An isoleucine on a helix of the target lay at the heart of this site, ringed by side chains from the binder's third and fourth helices. Nearby ran a glycine-containing target loop, and arginines stood at the edges. The target was a nucleotidyl transferase AbiEii/AbiGii toxin family protein from Bacillota, possibly one domain of it, and the binder was a 92-residue minibinder. Every structure and binding effect described here was predicted by computation, and none was measured.

Target sequence: MVKAYTQETILAEKYETIIRRNVGNTRARDFYDLHLLYRLYRENADWNLLKQAVLATAKKRDSLSVLQNTKRIMLALEESTILQHLWKRYQAQNLYAREITYPAIMETVKEFTEKMNFQQER

Starting binder: GSKIKKYAKKKSKKFLKKYKKKKKLVAFAEEFFELFIKGILSLYDNSDYTEDEIKDLIDLHFDVFADAVDNNDDLDKIKKTFKKLLRELRSQ

In silico complex, binder last:
Amino acid sequence: MVKAYTQETILAEKYETIIRRNVGNTRARDFYDLHLLYRLYRENADWNLLKQAVLATAKKRDSLSVLQNTKRIMLALEESTILQHLWKRYQAQNLYAREITYPAIMETVKEFTEKMNFQQER
Amino acid sequence: GSKIKKYAKKKSKKFLKKYKKKKKLVAFAEEFFELFIKGILSLYDNSDYTEDEIKDLIDLHFDVFADAVDNNDDLDKIKKTFKKLLRELRSQ
Repeated sequence: MVKAYTQETILAEKYETIIRRNVGNTRARDFYDLHLLYRLYRENADWNLLKQAVLATAKKRDSLSVLQNTKRIMLALEESTILQHLWKRYQAQNLYAREITYPAIMETVKEFTEKMNFQQER
Repeated sequence: GSKIKKYAKKKSKKFLKKYKKKKKLVAFAEEFFELFIKGILSLYDNSDYTEDEIKDLIDLHFDVFADAVDNNDDLDKIKKTFKKLLRELRSQ
């Protein structure tokens, strides 16, 4: 059993929530937090530790099966009309997020997903 | 449960009243919102969403429904947007 550090635990929980909630996530802050924390973390990342943190989170939340659909979920997130509207609303209410575009957020989630590499082809 | 159903029905009635002069839209939306409400209730019953989170999701959807109507004169494009949102909701 691998014990993750606090930063990996926080990232893993944000990422798992974004993937599990899919297009029904109403917490725009999860996207904001993931975007900033991941971009700092990747500069000196321990990818194995992060992957183990995501697996531990998903196991605790009984969502391991969701990780097998991450490529399809990523496509749904990228093209989601409802999430694009959620993000626009968040930006209008929070000046600090105004410069972070929805495509930039999705690039972060996509890169994180690629680094985790949970889903097999088909 | 019944609180979420009542909340979603209230929002749908508000929408139908707002756009009552667009009769073809209203006829479509009346049937569509029955399916949408079923989708929302299914999501709520089969997940760990809180009541507040589901209400936020309902609000967000009706904001987008209204935006689609306000920004389009083409009923077929409006229907396509509504159906896409329902498909997104059900894909979870």

All mutations were in the binder. Each trial was built on and compared with the working design, the best one up to that point.

## Trial 1: L60I

The binder's L60, in helix 3, rested against the target's I82, H85 and L86. L60I was predicted to impair binding and was dropped. Isoleucine kept I82 but traded the other partners for target T26 and R89. Branching closer to the backbone probably made it a poorer fit for the hydrophobic surface around L86.

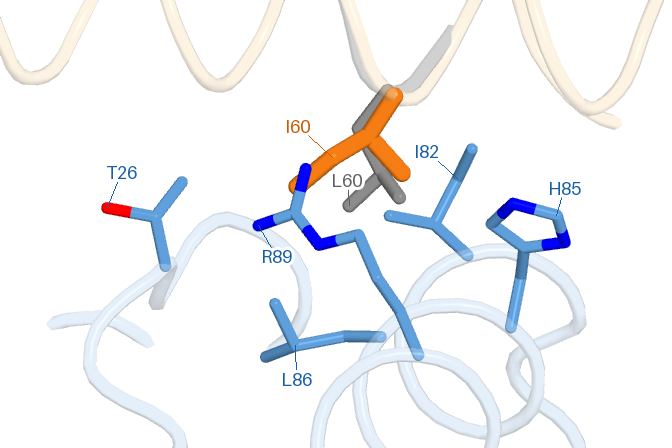
L60I, with the old side chain in gray, the new one in orange and target T26, I82, H85, L86 and R89 in blue. Here and below, any dashes link polar atoms that lie close in one sampled model; the text counts only contacts that most of the models share.

## Trial 2: E53K+L57I

In helix 3, E53 formed a salt bridge with target R21, and L57 covered target G24 and T26. Computed binding went down sharply, and neither mutation was kept. K53 hydrogen-bonded to the target loop but placed a positive charge beside R21, while I57 only grazed the loop. The binder's D48 also lost its salt bridges to target R20 and R21. Charge repulsion was a likely cause, though it could not be separated from the looser packing.

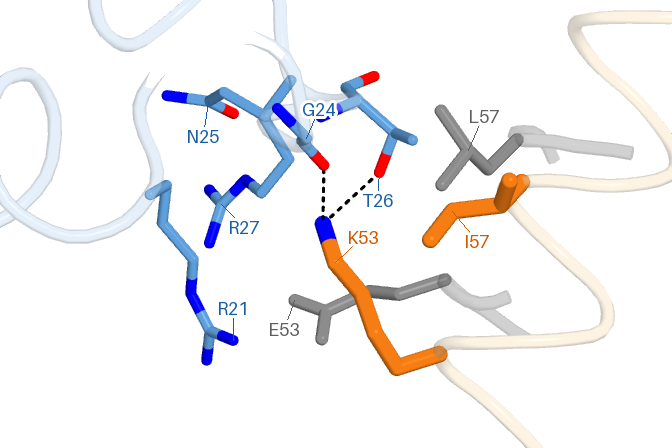
E53K+L57I beside target R21 and the loop from G24 to R27.

## Trial 3: H61Y

H61, in binder helix 3, leaned on target I82. H61Y was predicted to be advantageous and entered the working design. Tyrosine touched the same residue, and the binder's L60 lost contact with target H85. These contacts did not explain the gain.

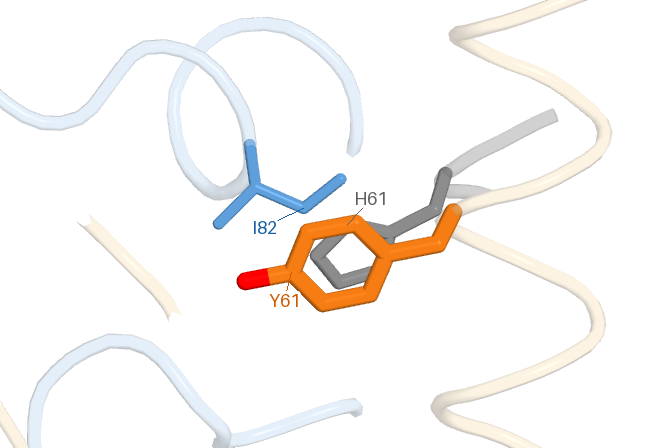
H61Y next to target I82.

## Trial 4: L85F

The binder's L85, in helix 4, lay against target T81 and I82. L85F was strongly disfavored by the calculation. Phenylalanine kept only T81, and binder K84 lost its hydrogen bond to the backbone of target E79, although binder D67 gained one to target H85. The ring may have been too bulky to let helix 4 sit closely.

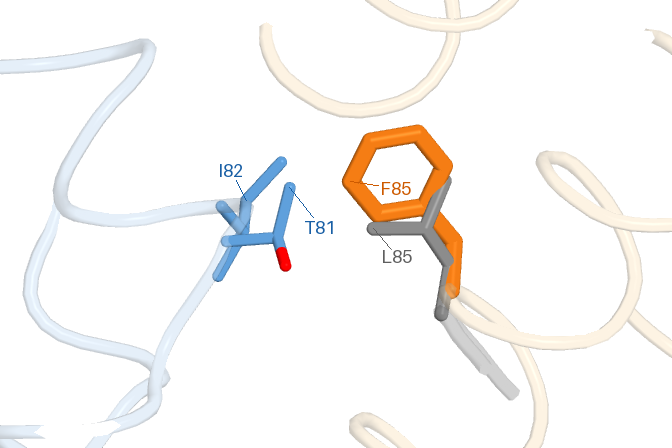
L85F with target T81 and I82.

## Trial 5: D63E+V69A

Within helix 3, D63 had a salt bridge to target R89, while V69 made no lasting contact with the target. The predicted effect was positive, and both mutations were carried forward. E63 kept the bridge, settled against target H85 and R89, and hydrogen-bonded to that histidine. A69 stayed out of contact. Glutamate's longer reach was a plausible explanation, but neither change was tried alone.

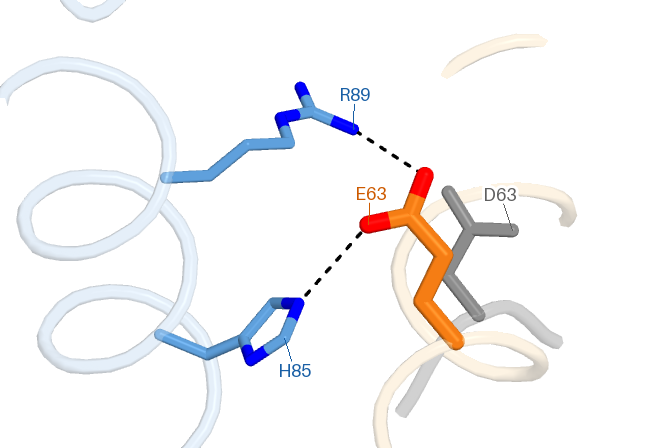
D63E with target H85 and R89.

## Trial 6: L60F+L85F

These binder leucines shared target I82, with L60 also touching target L86 and L85 touching target T81. The pair of mutations was predicted to be severely damaging. The binder could no longer be placed reliably, so no new contacts could be read. Crowding around I82 seemed likely, but since L85F had already fared badly alone, the part played by L60F remained unknown.

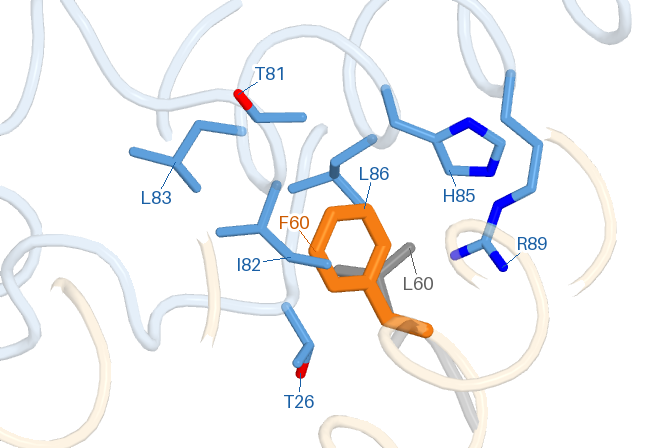
L60F, laid onto the earlier design's pose, near target T26, I82, H85, L86 and R89.

## Trial 7: L43A+Y49L

L43, in helix 2, had no stable target partner. Y49, in the following binder loop, lay over target R21 and G24 and hydrogen-bonded to their backbones. Computed binding went down steeply, and the calculation gave no dependable arrangement of the complex. Leucine's lack of a polar group might have mattered, though this trial could not distinguish the two mutations.

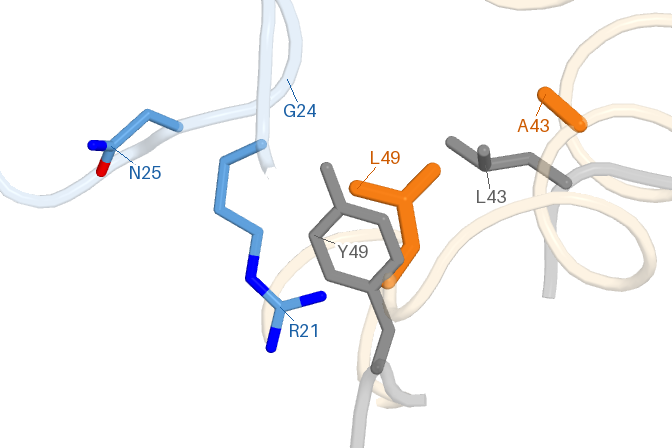
L43A+Y49L, superimposed on the earlier design's pose, with target R21, G24 and N25.

## Trial 8: L85F+S91L

In helix 4, L85 contacted target T81 and I82, whereas S91 had no regular partner. The predicted effect was strongly negative. F85 merely brushed T81, L91 found no steady contact, and binder K84 lost its hydrogen bond to T81. As in trial 4, phenylalanine missed I82, which again suggested a poor fit for the ring.

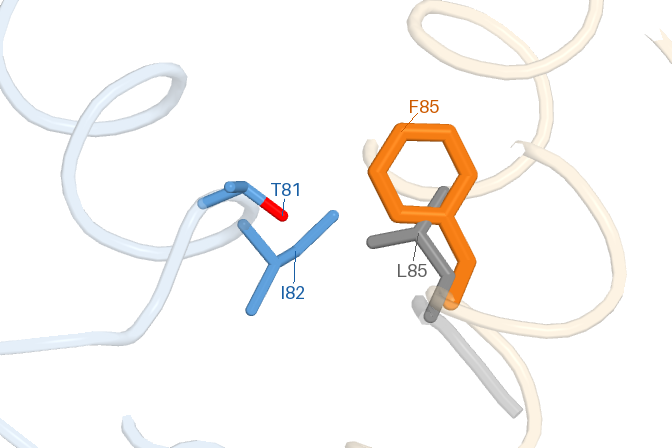
L85F alongside target T81 and I82.

## Trial 9: E63Q+K84H

The binder's E63 engaged target H85 and R89, while K84, in helix 4, hydrogen-bonded to target T81 and the backbone of E79. Together the mutations were predicted to impair binding greatly. Q63 had no salt bridge and scarcely reached R89, and H84 held only the bond to T81. Removing either glutamate's charge or lysine's long reach could have been responsible.

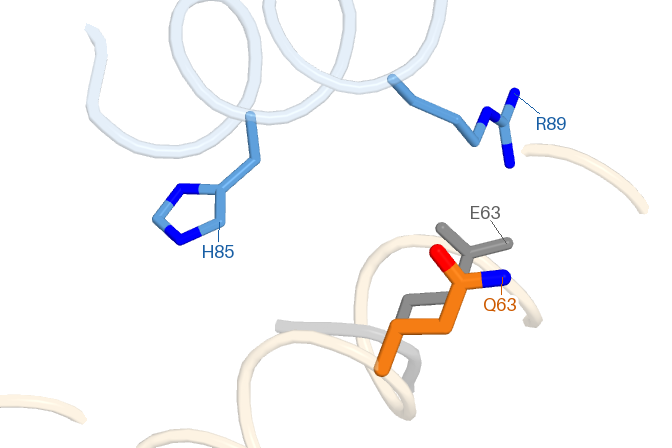
E63Q near target H85 and R89.

## Trial 10: Y49N

The binder's Y49 joined target R21 and G24 through both packing and bonds to their backbones. Y49N was disfavored by the calculation. Asparagine made a hydrogen bond to R21 but supplied none of the packing, and farther away binder V64 came off target I82. A small polar side chain apparently did only part of tyrosine's job.

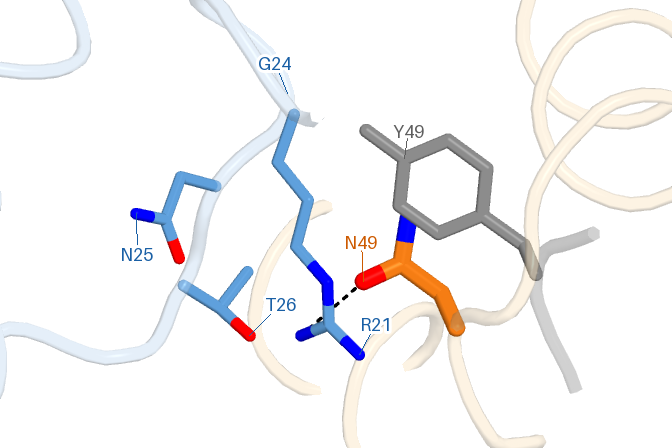
Y49N with target R21, G24, N25 and T26.

## Trial 11: K84S+Q92Y

K84 bonded to target E79 and T81, and the binder's last residue, Q92, touched target V23. This combination was predicted to be highly damaging. Y92 spread across target R21, N22 and V23, but S84 had no persistent contact, and binder Y49 lost its bond to the R21 backbone. Serine was probably too short to replace lysine, although the new tyrosine might also have disturbed the fit at the target loop.

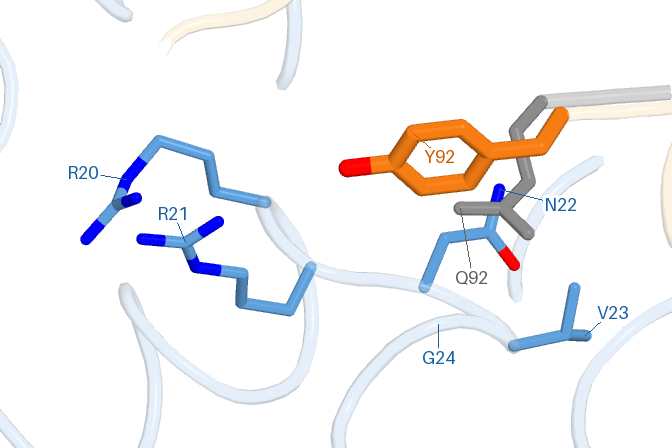
Q92Y beside the target stretch from R20 to G24.

## Trial 12: K84F+L85M

Of these helix 4 neighbors, K84 gave hydrogen bonds to target E79 and T81, and L85 sat against target T81 and I82. Computed binding went down. F84 rested on T81 without hydrogen bonding, M85 kept only I82, and binder E88 lost its bonds to T81 and the I82 backbone. Nonpolar contact seemed not to make up for the lost polar network, though neither mutation was isolated.

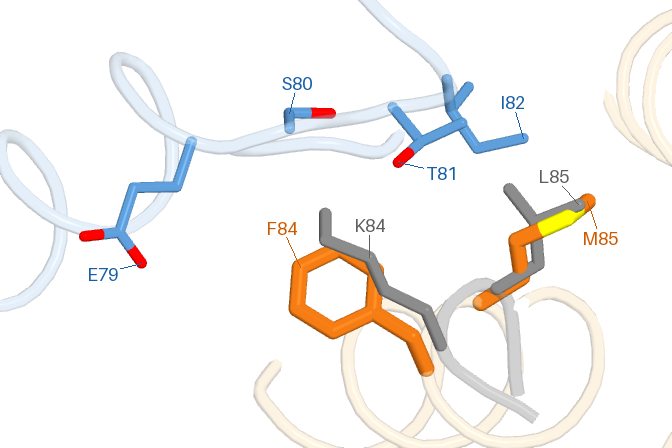
K84F+L85M with target E79, S80, T81 and I82.

## Trial 13: D48Y+E88L

D48, in the binder loop, paired with target R20 and R21. E88, in helix 4, hydrogen-bonded to target S80 and T81 and to the backbones of T81 and I82. The calculation heavily disfavored the double mutation and produced no trustworthy placement. Both carboxylates were gone, one suited to arginines and the other to hydroxyls and backbone amides at the start of a helix, so either loss might have contributed.

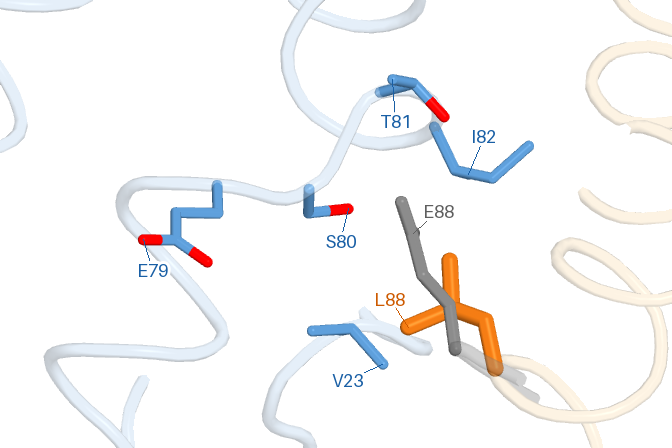
E88L with target V23 and the segment from E79 to I82.

## Trial 14: Y61L+E88A

The binder's Y61 touched target I82, and its E88 bonded along target S80 to I82. The predicted effect was negative. The binder shifted, leaving L61 without a stable partner and A88 against target N22, while binder E53 gained a salt bridge to target R27. Losing the ring, the carboxylate or both may have let it slide.

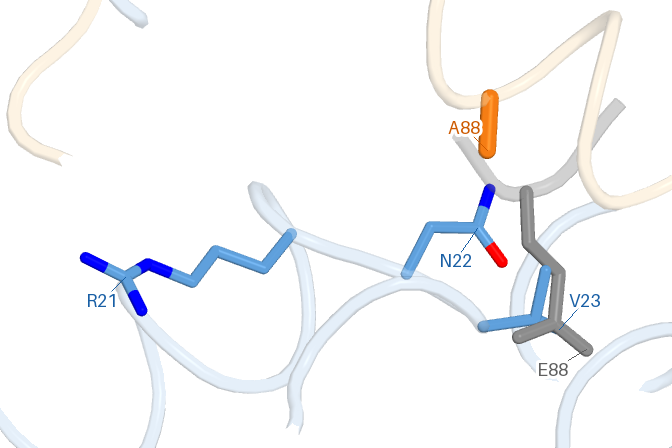
E88A near target R21, N22 and V23, with the old binder laid onto the new pose.

## Trial 15: Y61H+K84M

Y61 lay against target I82, and K84 donated hydrogen bonds to target E79 and T81. The mutations were predicted to impair binding severely. H61 still reached I82, but M84 only leaned on T81, with both bonds gone. Methionine resembles lysine in length but lacks its amino group, which made that group a likely, though unproven, source of the difference.

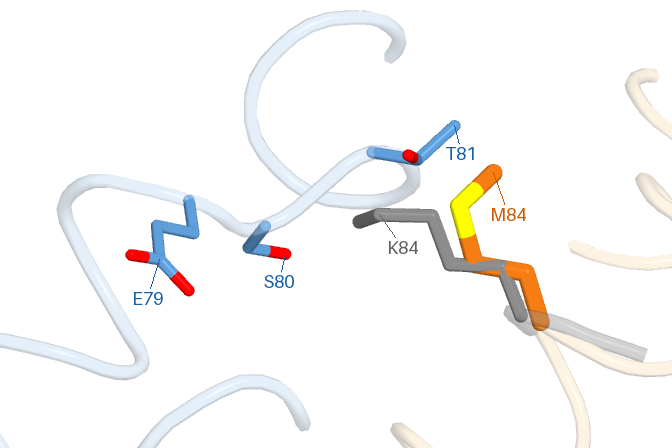
K84M beside target E79, S80 and T81.

## Trial 16: Y49L

The binder's Y49, which covered and bonded to target R21 and G24, was now changed to leucine on its own. Computed binding went far down, with no reliable position for the binder. Y49L was thus enough to produce a loss like that of trial 7. Asparagine had cost less, suggesting that this position depended on hydrogen bonding as well as bulk.

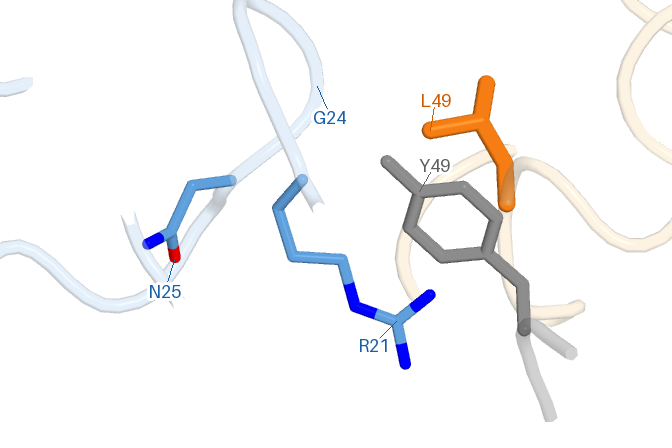
Y49L, placed on the earlier design's pose, with target R21, G24 and N25.

## Trial 17: L43Q+D56E

L43, in helix 2, had no lasting target contact, and D56, in helix 3, touched target T26. The pair was predicted to improve binding and joined the working design. E56 kept T26 and added a salt bridge to target R89, while Q43 remained out of contact. Elsewhere, binder Y44 met target G24, the backbone of binder D48 bonded to target R21, and binder E88 exchanged some contact with target T81 for V23. The longer acid plausibly helped, but an indirect effect of L43Q could not be excluded.

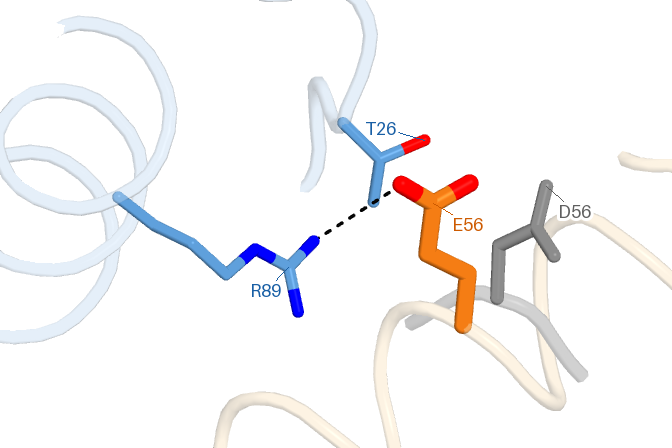
D56E with target T26 and R89.

## Trial 18: Y61H

The binder's Y61, still against target I82, was returned to histidine. The change was predicted to be tolerated, with binding about the same, and the working design kept tyrosine. H61 also touched I82, while a few contacts rearranged elsewhere. Either ring apparently served in this background, despite the gain in trial 3. That pointed toward K84M as the main liability in trial 15, although the backgrounds differed.

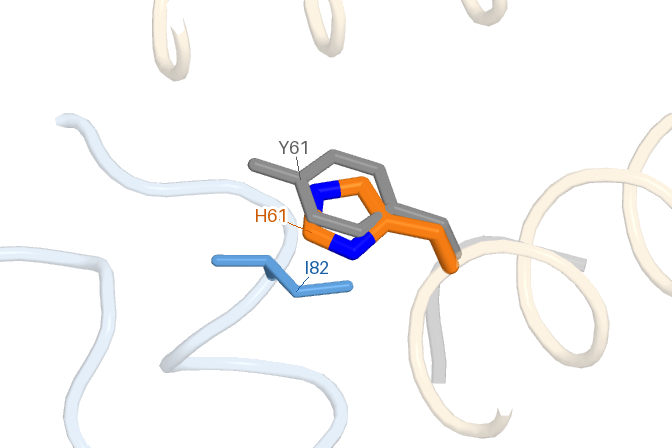
Y61H next to target I82.

## The resulting design

The best design came from trial 17 and carried L43Q+D56E+Y61+E63+A69 relative to its ancestors' choices, that is, L43Q+D56E+H61Y+D63E+V69A relative to the start. Its predicted binding was far better than the starting binder's, and its interface was modelled with confidence.

Final binder: GSKIKKYAKKKSKKFLKKYKKKKKLVAFAEEFFELFIKGILSQYDNSDYTEDEIKELIDLYFEVFADAADNNDDLDKIKKTFKKLLRELRSQ

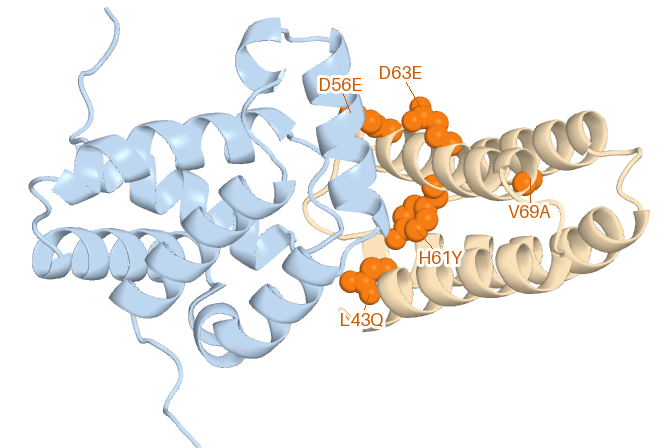
The whole final complex, with the target in pale blue, the binder in pale orange and side chains that differ from the start as orange spheres.

## What this target wants from a binder

The predictions favored close nonpolar packing around target I82, supplied by binder L60, V64 and L85 and a tyrosine or histidine ring at 61. Isoleucine at 60 and phenylalanine at 85 were each disfavored alone. Along the target's R21 to T26 stretch, the favored design kept its L57 and Y49, the tyrosine offering both a ring and hydrogen bonding that neither leucine nor asparagine matched.

Around this center, the predictions favored acids facing arginines: binder D48 toward target R20 and R21, E53 toward R21, and glutamates at 56 and 63 toward R89. At target E79 to I82, they favored the hydrogen bonds of binder K84 and E88. The evidence for these charged positions came from paired mutations, so their individual weights remained uncertain. On that evidence, the changes to avoid were a positive charge beside target R21, neutral replacements for the interface acids, and shorter or nonpolar side chains at binder positions 84 and 88.